Mutating a minibinder against an archaeal Lrp/AsnC family transcription regulator

The target is an archaeal transcription regulator of the Lrp/AsnC family.

Target sequence: MVVDHARLGFTNHVFMGVDALPERYLDVGKEFRKVPEIRHAWSSSGDHMFMLELLARDNDHLQDVSDRIRKIAGVTRICPAVVKEALKGEV

Starting binder: NEKGDISKEELEAFRKEIEKELEELFEDIRNHPDDPEWEDRLVEFYREKVRIFLRRAKKPTPDKKKFLKFLPRLGFRILQFMARMN

Predicted complex (target, then binder):
Amino acid sequence: MVVDHARLGFTNHVFMGVDALPERYLDVGKEFRKVPEIRHAWSSSGDHMFMLELLARDNDHLQDVSDRIRKIAGVTRICPAVVKEALKGEV
Amino acid sequence: NEKGDISKEELEAFRKEIEKELEELFEDIRNHPDDPEWEDRLVEFYREKVRIFLRRAKKPTPDKKKFLKFLPRLGFRILQFMARMN
């Protein structure tokens, strides 16, 4: 039960907006719990139904996680954003 | 009114009623955690509210985007409750 990603010396905070069919919202939210790379999920005050905080090692890993999220039944759009300063500055 | 007669005050009262209904449902579930149907009850509650909101959104609605954002907020509260129950 040792998590080695902190030992590898890098952490990528990726924020992702996710939209879903309204009738699938609960099911999509349940599927997020099965994705270990999702550190936090919350309802967005912006244009998206969910805002996710992801931990990804690199761009290839981010692409794989993104593809898995996109394939969740009911997900209609994902919008990844890696720029931490923009997310911290304005809401 | 012929269409879209909901005021901002009526929308707020509607949202408050739904939140009250949800809290009553949460309390009932907390008091009967062995009910095997509790999760289905929350899912059906949410689906009913989705139908109501989408039907209402077909009519002129003040601040429609804000009105529709209530659904994901409602759904997220249900998800949080389900996580705590499990």

Every structure here is modeled, and every statement about binding is a prediction drawn from those models rather than a measurement.

The first variant is E44A/P72N. Binder E44, in helix 2, has no steady contact with the target, while P72, in helix 3, packs against target Y25 and M49 and hydrogen bonds to Y25 through its backbone. The pair is predicted to bind better and becomes the incumbent. N72 keeps the proline's contacts and A44 makes none. Elsewhere, binder L68 gains packing on target P22, and binder E39 loses its salt bridge to target K30. Removing proline may relax the helix, but neither mutation can be credited alone.

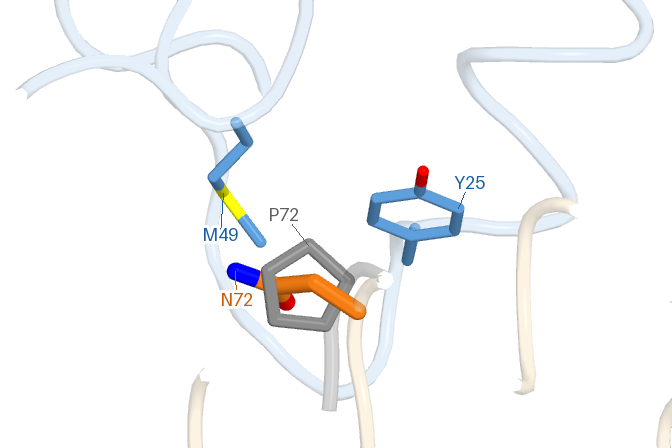
P72N beside target Y25 and M49, with the old side chain gray, the new one orange and target residues blue. Each close-up shows one of several predicted models, with close polar atoms joined by dashes; the text counts only contacts that most of the models share.

Next comes F76V, at a helix 3 phenylalanine that lies against target strand residues A41, W42 and S43. This is predicted to be very harmful, and no reliable binding pose emerges. Valine is still hydrophobic, but it probably lacks the reach and flat face needed to cover the strand.

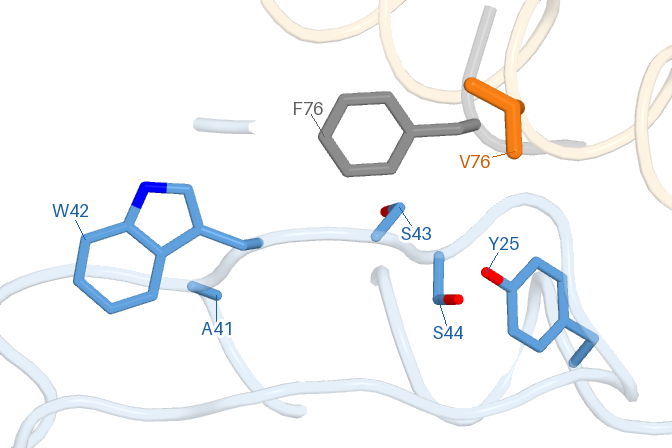
F76V with target Y25, A41, W42, S43 and S44.

N72I replaces the asparagine sitting against target Y25 and M49. The variant is predicted to bind far worse, and the model cannot place it with confidence. Isoleucine branches right next to the backbone, which may be awkward where that backbone comes close enough to hydrogen bond with Y25.

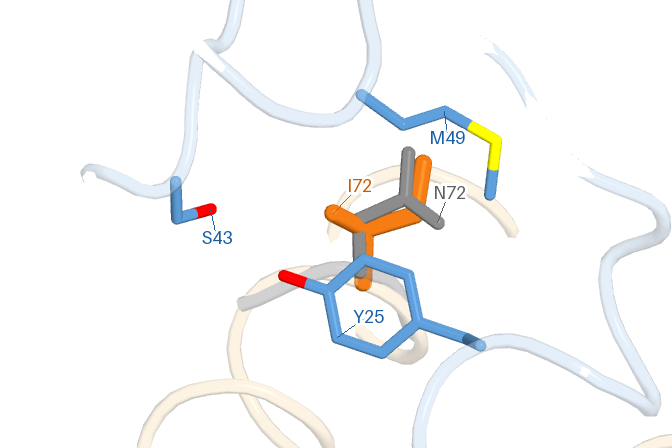
N72I with target Y25, S43 and M49.

L68M/N72M changes that same asparagine along with the helix 3 leucine resting on target P22. Binding is predicted to be worse. Both methionines keep the packing of the residues they replace, but the backbone hydrogen bond from position 72 to Y25 disappears. That loss could explain the result, though L68M may contribute.

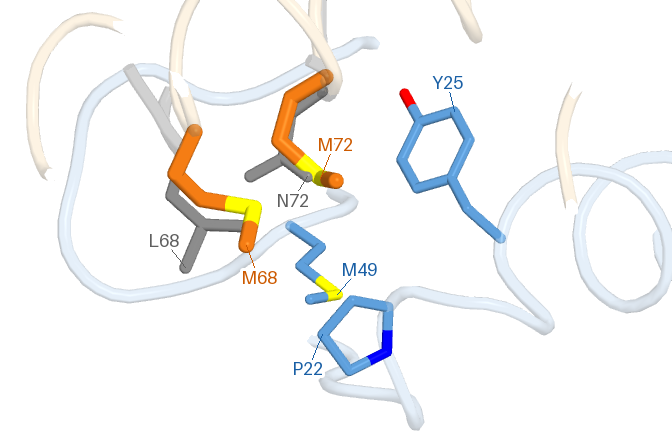
L68M/N72M with target P22, Y25 and M49.

L54Q alters a helix 2 leucine that only grazes target E23. It is predicted to be helpful, so it joins E44A/P72N in the incumbent. Q54 hydrogen bonds to E23, while binder L68 gives up its packing on target P22. An amide is likely a better neighbor for a carboxylate than leucine, which has no hydrogen bond to offer.

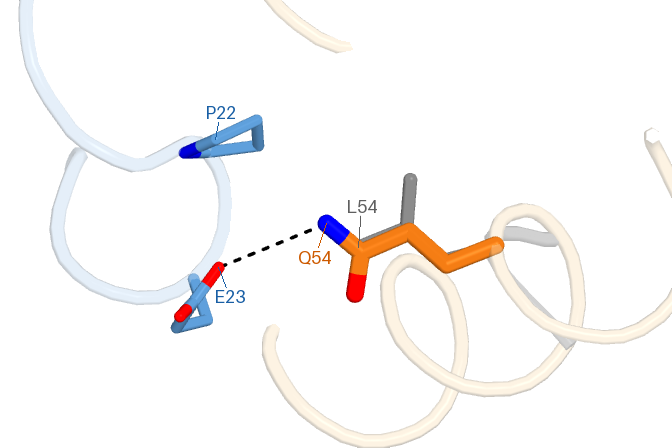
L54Q with target P22 and E23.

G75I puts a side chain on a helix 3 glycine that lightly touches target Y25 and L26. The variant is predicted to bind much worse and has no dependable pose. The helix probably passes too close to the target here to fit an isoleucine. A glycine with little contact does not necessarily mark a pocket waiting to be filled.

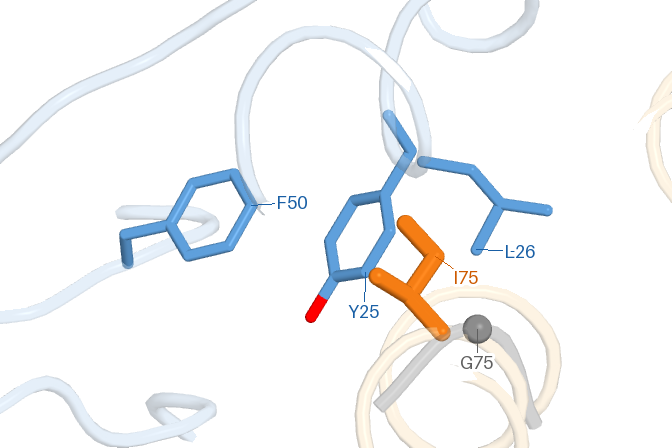
G75I laid onto the incumbent's pose, with target Y25, L26 and F50.

In Y46F/L79Y, both original residues pack on target Y25 and L26. Binder Y46 does so from helix 2, and L79 from helix 3, where it also meets target G29 and makes a backbone hydrogen bond to R33. The combination is predicted to be very harmful, with no convincing complex. A tyrosine ring may not fit the leucine's space against the target helix, but the missing hydroxyl at 46 could matter too.

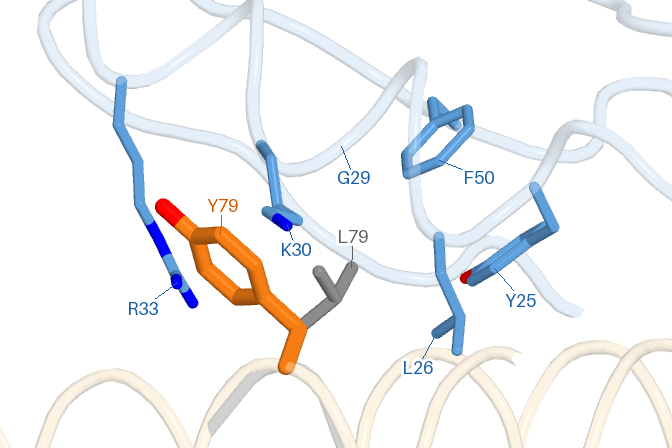
L79Y laid onto the incumbent's pose, with target Y25, L26, G29, K30, R33 and F50.

A44K/N72H pairs a binder position that has no steady contact with the one against target Y25 and M49. It is predicted to bind worse than the incumbent. K44 stays clear of the target, and H72 preserves both the packing and the backbone hydrogen bond. Farther along the helix, binder L79 loses its bond to target R33. Perhaps the helix shifts a little, but the contacts at the mutated sites don't explain the drop.

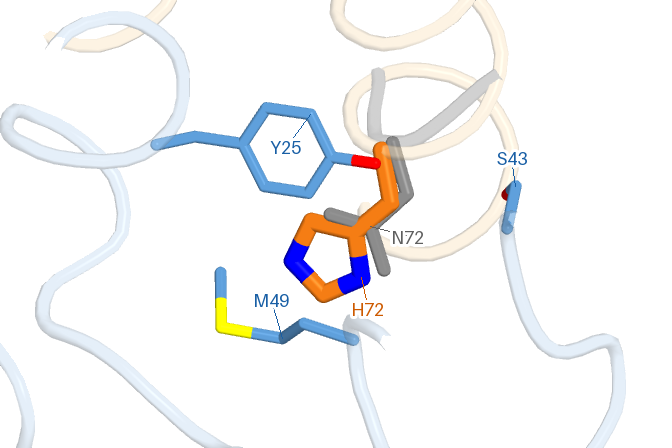
N72H with target Y25, S43 and M49.

L42I/L79R involves binder L42, a helix 2 residue that just brushes target L26, and L79, which lies on target Y25, L26 and G29. Far worse binding is predicted, and the model settles on no trustworthy pose. Arginine would bring a positive charge onto a hydrophobic patch close to target K30 and R33. That is a plausible cause, although L42I is not tested separately.

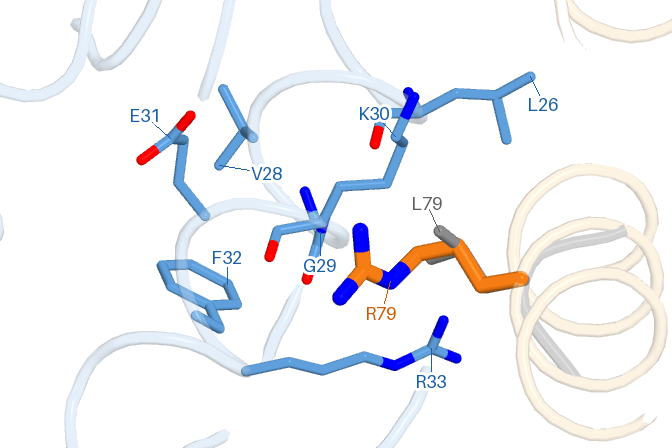
L79R laid onto the incumbent's pose, with target L26, V28, G29, K30, E31, F32 and R33.

E39D/R47K swaps charged helix 2 residues without changing their signs. Binder E39 is by now barely in contact with target K30. R47 forms a salt bridge with target D27, hydrogen bonds to the backbone of E23 and sits near the like-charged R24. This variant is predicted to bind better, and both mutations are carried forward. D39 restores the salt bridge to K30. K47 keeps the bridge to D27, remains near R24 and packs on E23 instead of hydrogen bonding to it. Binder M82 also gains packing on K30. The shorter side chains may suit the spacing of these charges, though their separate effects are unknown.

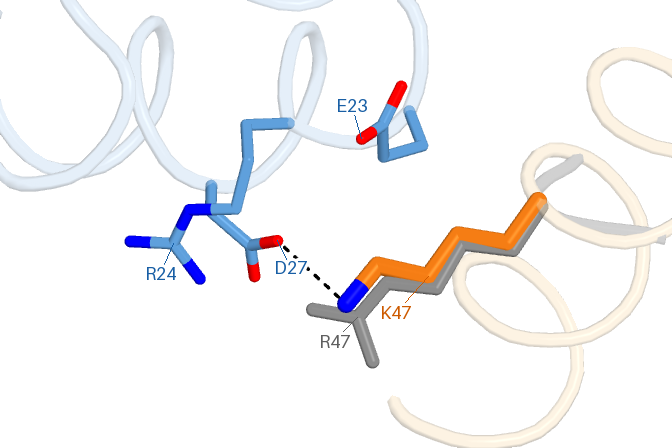
R47K with target E23, R24 and D27.

L79M/M82F changes neighbors on one face of helix 3. In the incumbent, L79 packs on target Y25, L26, G29 and F50, and M82 on target K30. The result is a variant predicted to bind much worse, with no well-defined pose. Both replacements are hydrophobic, so shape is the likelier problem: methionine may fill the leucine's site poorly, or a rigid ring may crowd K30.

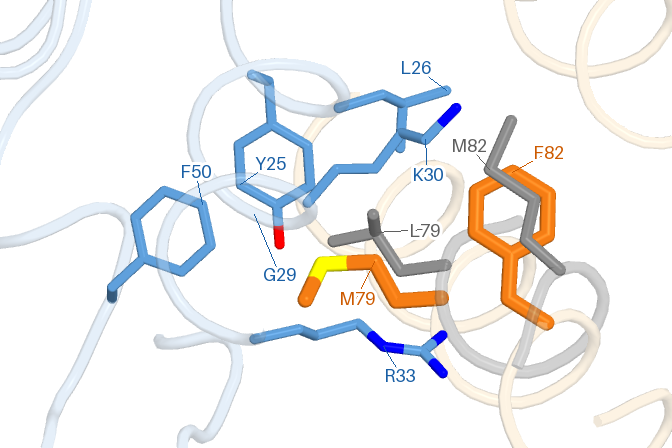
L79M/M82F with target Y25, L26, G29, K30, R33 and F50.

V43P acts on a helix 2 valine in glancing contact with target L26, D27 and K30. The mutation is predicted to be severely harmful, and no reliable complex is found. Proline cannot donate the backbone hydrogen bond a helix needs, so it probably distorts the stretch carrying binder D39, Y46 and K47.

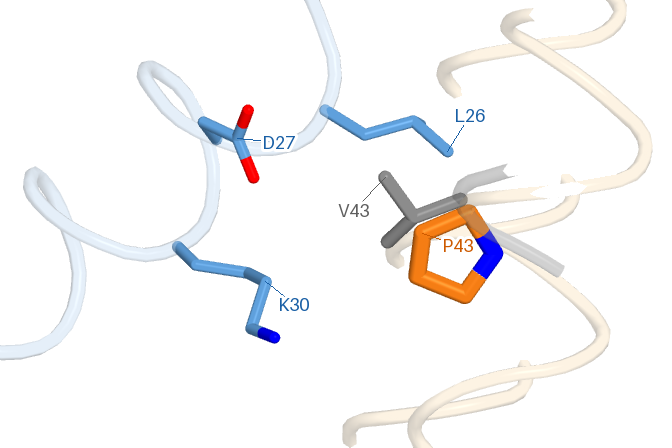
V43P with target L26, D27 and K30.

Y46I/L79N again changes the binder tyrosine and leucine that share target Y25 and L26. It is predicted to bind far worse, and the model cannot dock it confidently. Isoleucine gives up the ring's reach, while asparagine puts a polar group against a hydrophobic surface. Either could undo the packing.

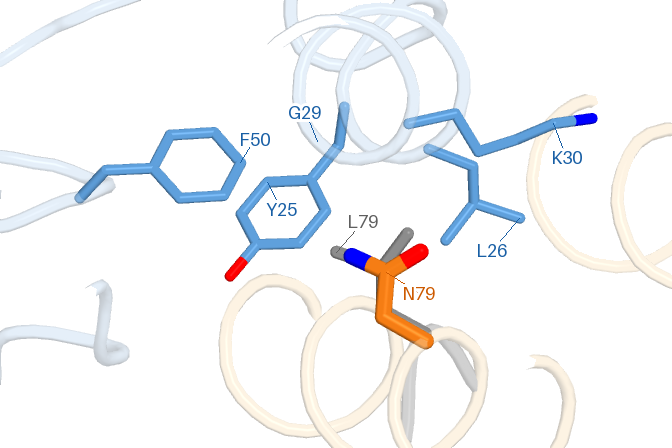
L79N laid onto the incumbent's pose, with target Y25, L26, G29, K30 and F50.

Y46F/N72P removes the hydroxyl from the tyrosine on target Y25 and L26, and returns the starting proline to the position against target Y25 and M49. Together they are predicted to be very harmful. F46 packs as the tyrosine did, and P72 keeps its packing and backbone bond to Y25 but no longer reaches M49. These small differences hardly account for so large a drop. Proline may strain the helix, or the hydroxyl may matter more than its contacts suggest.

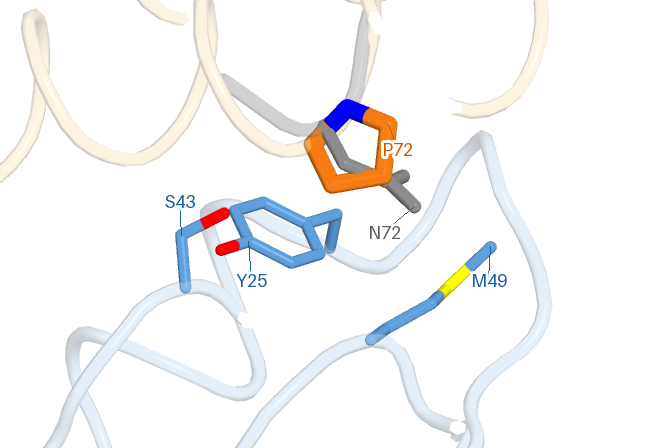
N72P with target Y25, S43 and M49.

N86Y changes the binder's last residue, which lies in a loop and has no steady target contact. Binding is predicted to be far worse. Y86 only skims target K30, and binder K47 loses its packing on target E23. The contacts give no good explanation for an effect this large.

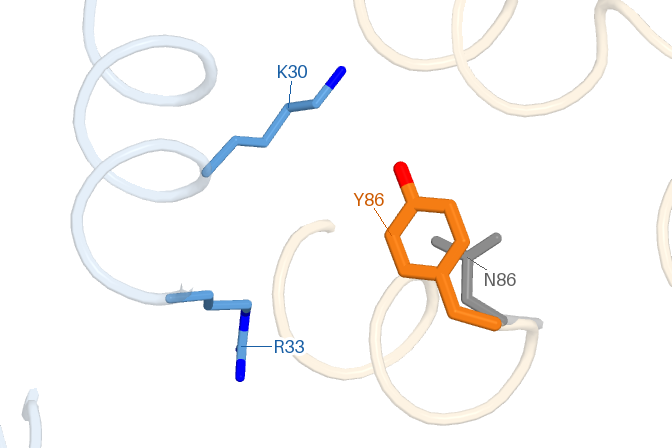
N86Y with target K30 and R33.

L42K puts a charge in place of the helix 2 leucine that makes only faint contact with target L26. The variant is predicted to bind much worse and lacks a credible pose. Since the leucine does so little directly, it may instead help hold the binder's helices together, a job lysine would do poorly.

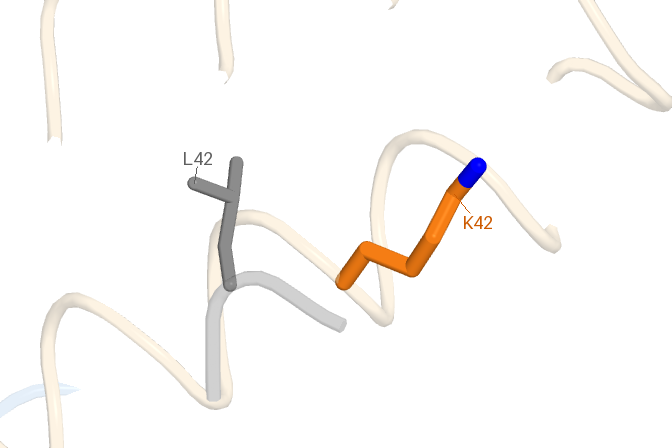
L42K laid onto the incumbent's pose, with no target residue close enough to be drawn.

G75A/F76Y enlarges adjacent helix 3 residues: the glycine grazing target Y25 and L26, and the phenylalanine now packed on target W42 and S43. The pair is predicted to be very harmful. A75 packs on Y25 and L26, but Y76 retains only W42. Binder N72 trades its backbone bond to Y25 for a hydrogen bond to the backbone of target M49. Binder L79 comes off Y25 and K47 off E23, while binder V43 and L68 gain packing on target L26 and P22, respectively. The added bulk, from either mutation or both, seems to reseat the binder, and the new contacts apparently don't make up for those lost.

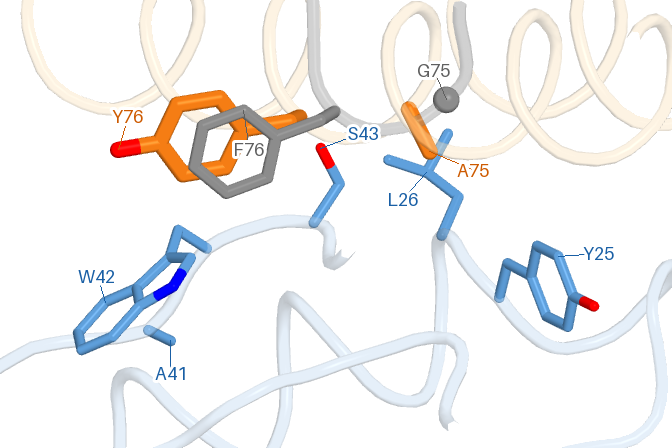
G75A/F76Y with target Y25, L26, A41, W42 and S43.

The best design overall carries E39D/E44A/R47K/L54Q/P72N. It is predicted to bind far better than the starting binder, and its interface is modeled with confidence.

Final binder: NEKGDISKEELEAFRKEIEKELEELFEDIRNHPDDPEWDDRLVAFYKEKVRIFQRRAKKPTPDKKKFLKFLNRLGFRILQFMARMN

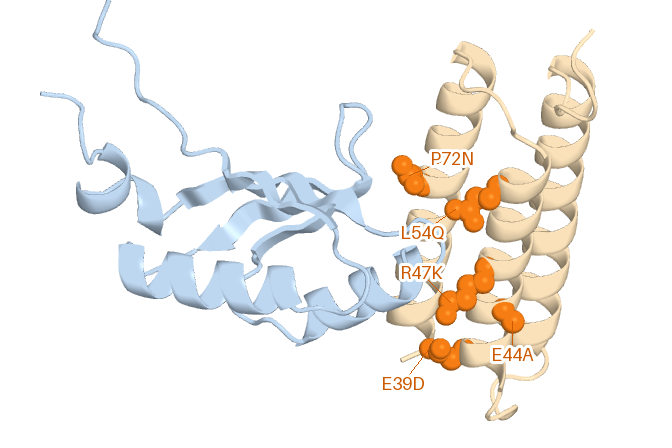
The whole final complex, with the target pale blue, the binder pale orange and the side chains that differ from the start as orange spheres.

The predictions favor a closely fitted hydrophobic surface around target Y25 and L26, supplied by binder Y46, I78 and L79. Beside it, they favor phenylalanine at binder 76 against target W42 and S43, glycine at 75 where space looks tight, and asparagine at 72 against target Y25 and M49. Every variant changing Y46 or L79 is predicted to bind far worse, although each carries another mutation too.

Around that center, the favored design matches the target's charges, with binder D39 opposite target K30 and binder K47 opposite target D27. It also has glutamine in place of leucine at 54, near target E23. Binder V50 on target P22 and E23, M82 on target K30, and a hydrogen bond from K69 to the backbone of target S45 complete the interface, though none is tested alone.

The predictions argue against shrinking binder F76, adding bulk at 75, placing isoleucine at 72, or putting proline at 43, lysine at 42 or tyrosine at 86. Overall, they favor preserving the shape of the hydrophobic center and making modest polar and charged adjustments around its rim.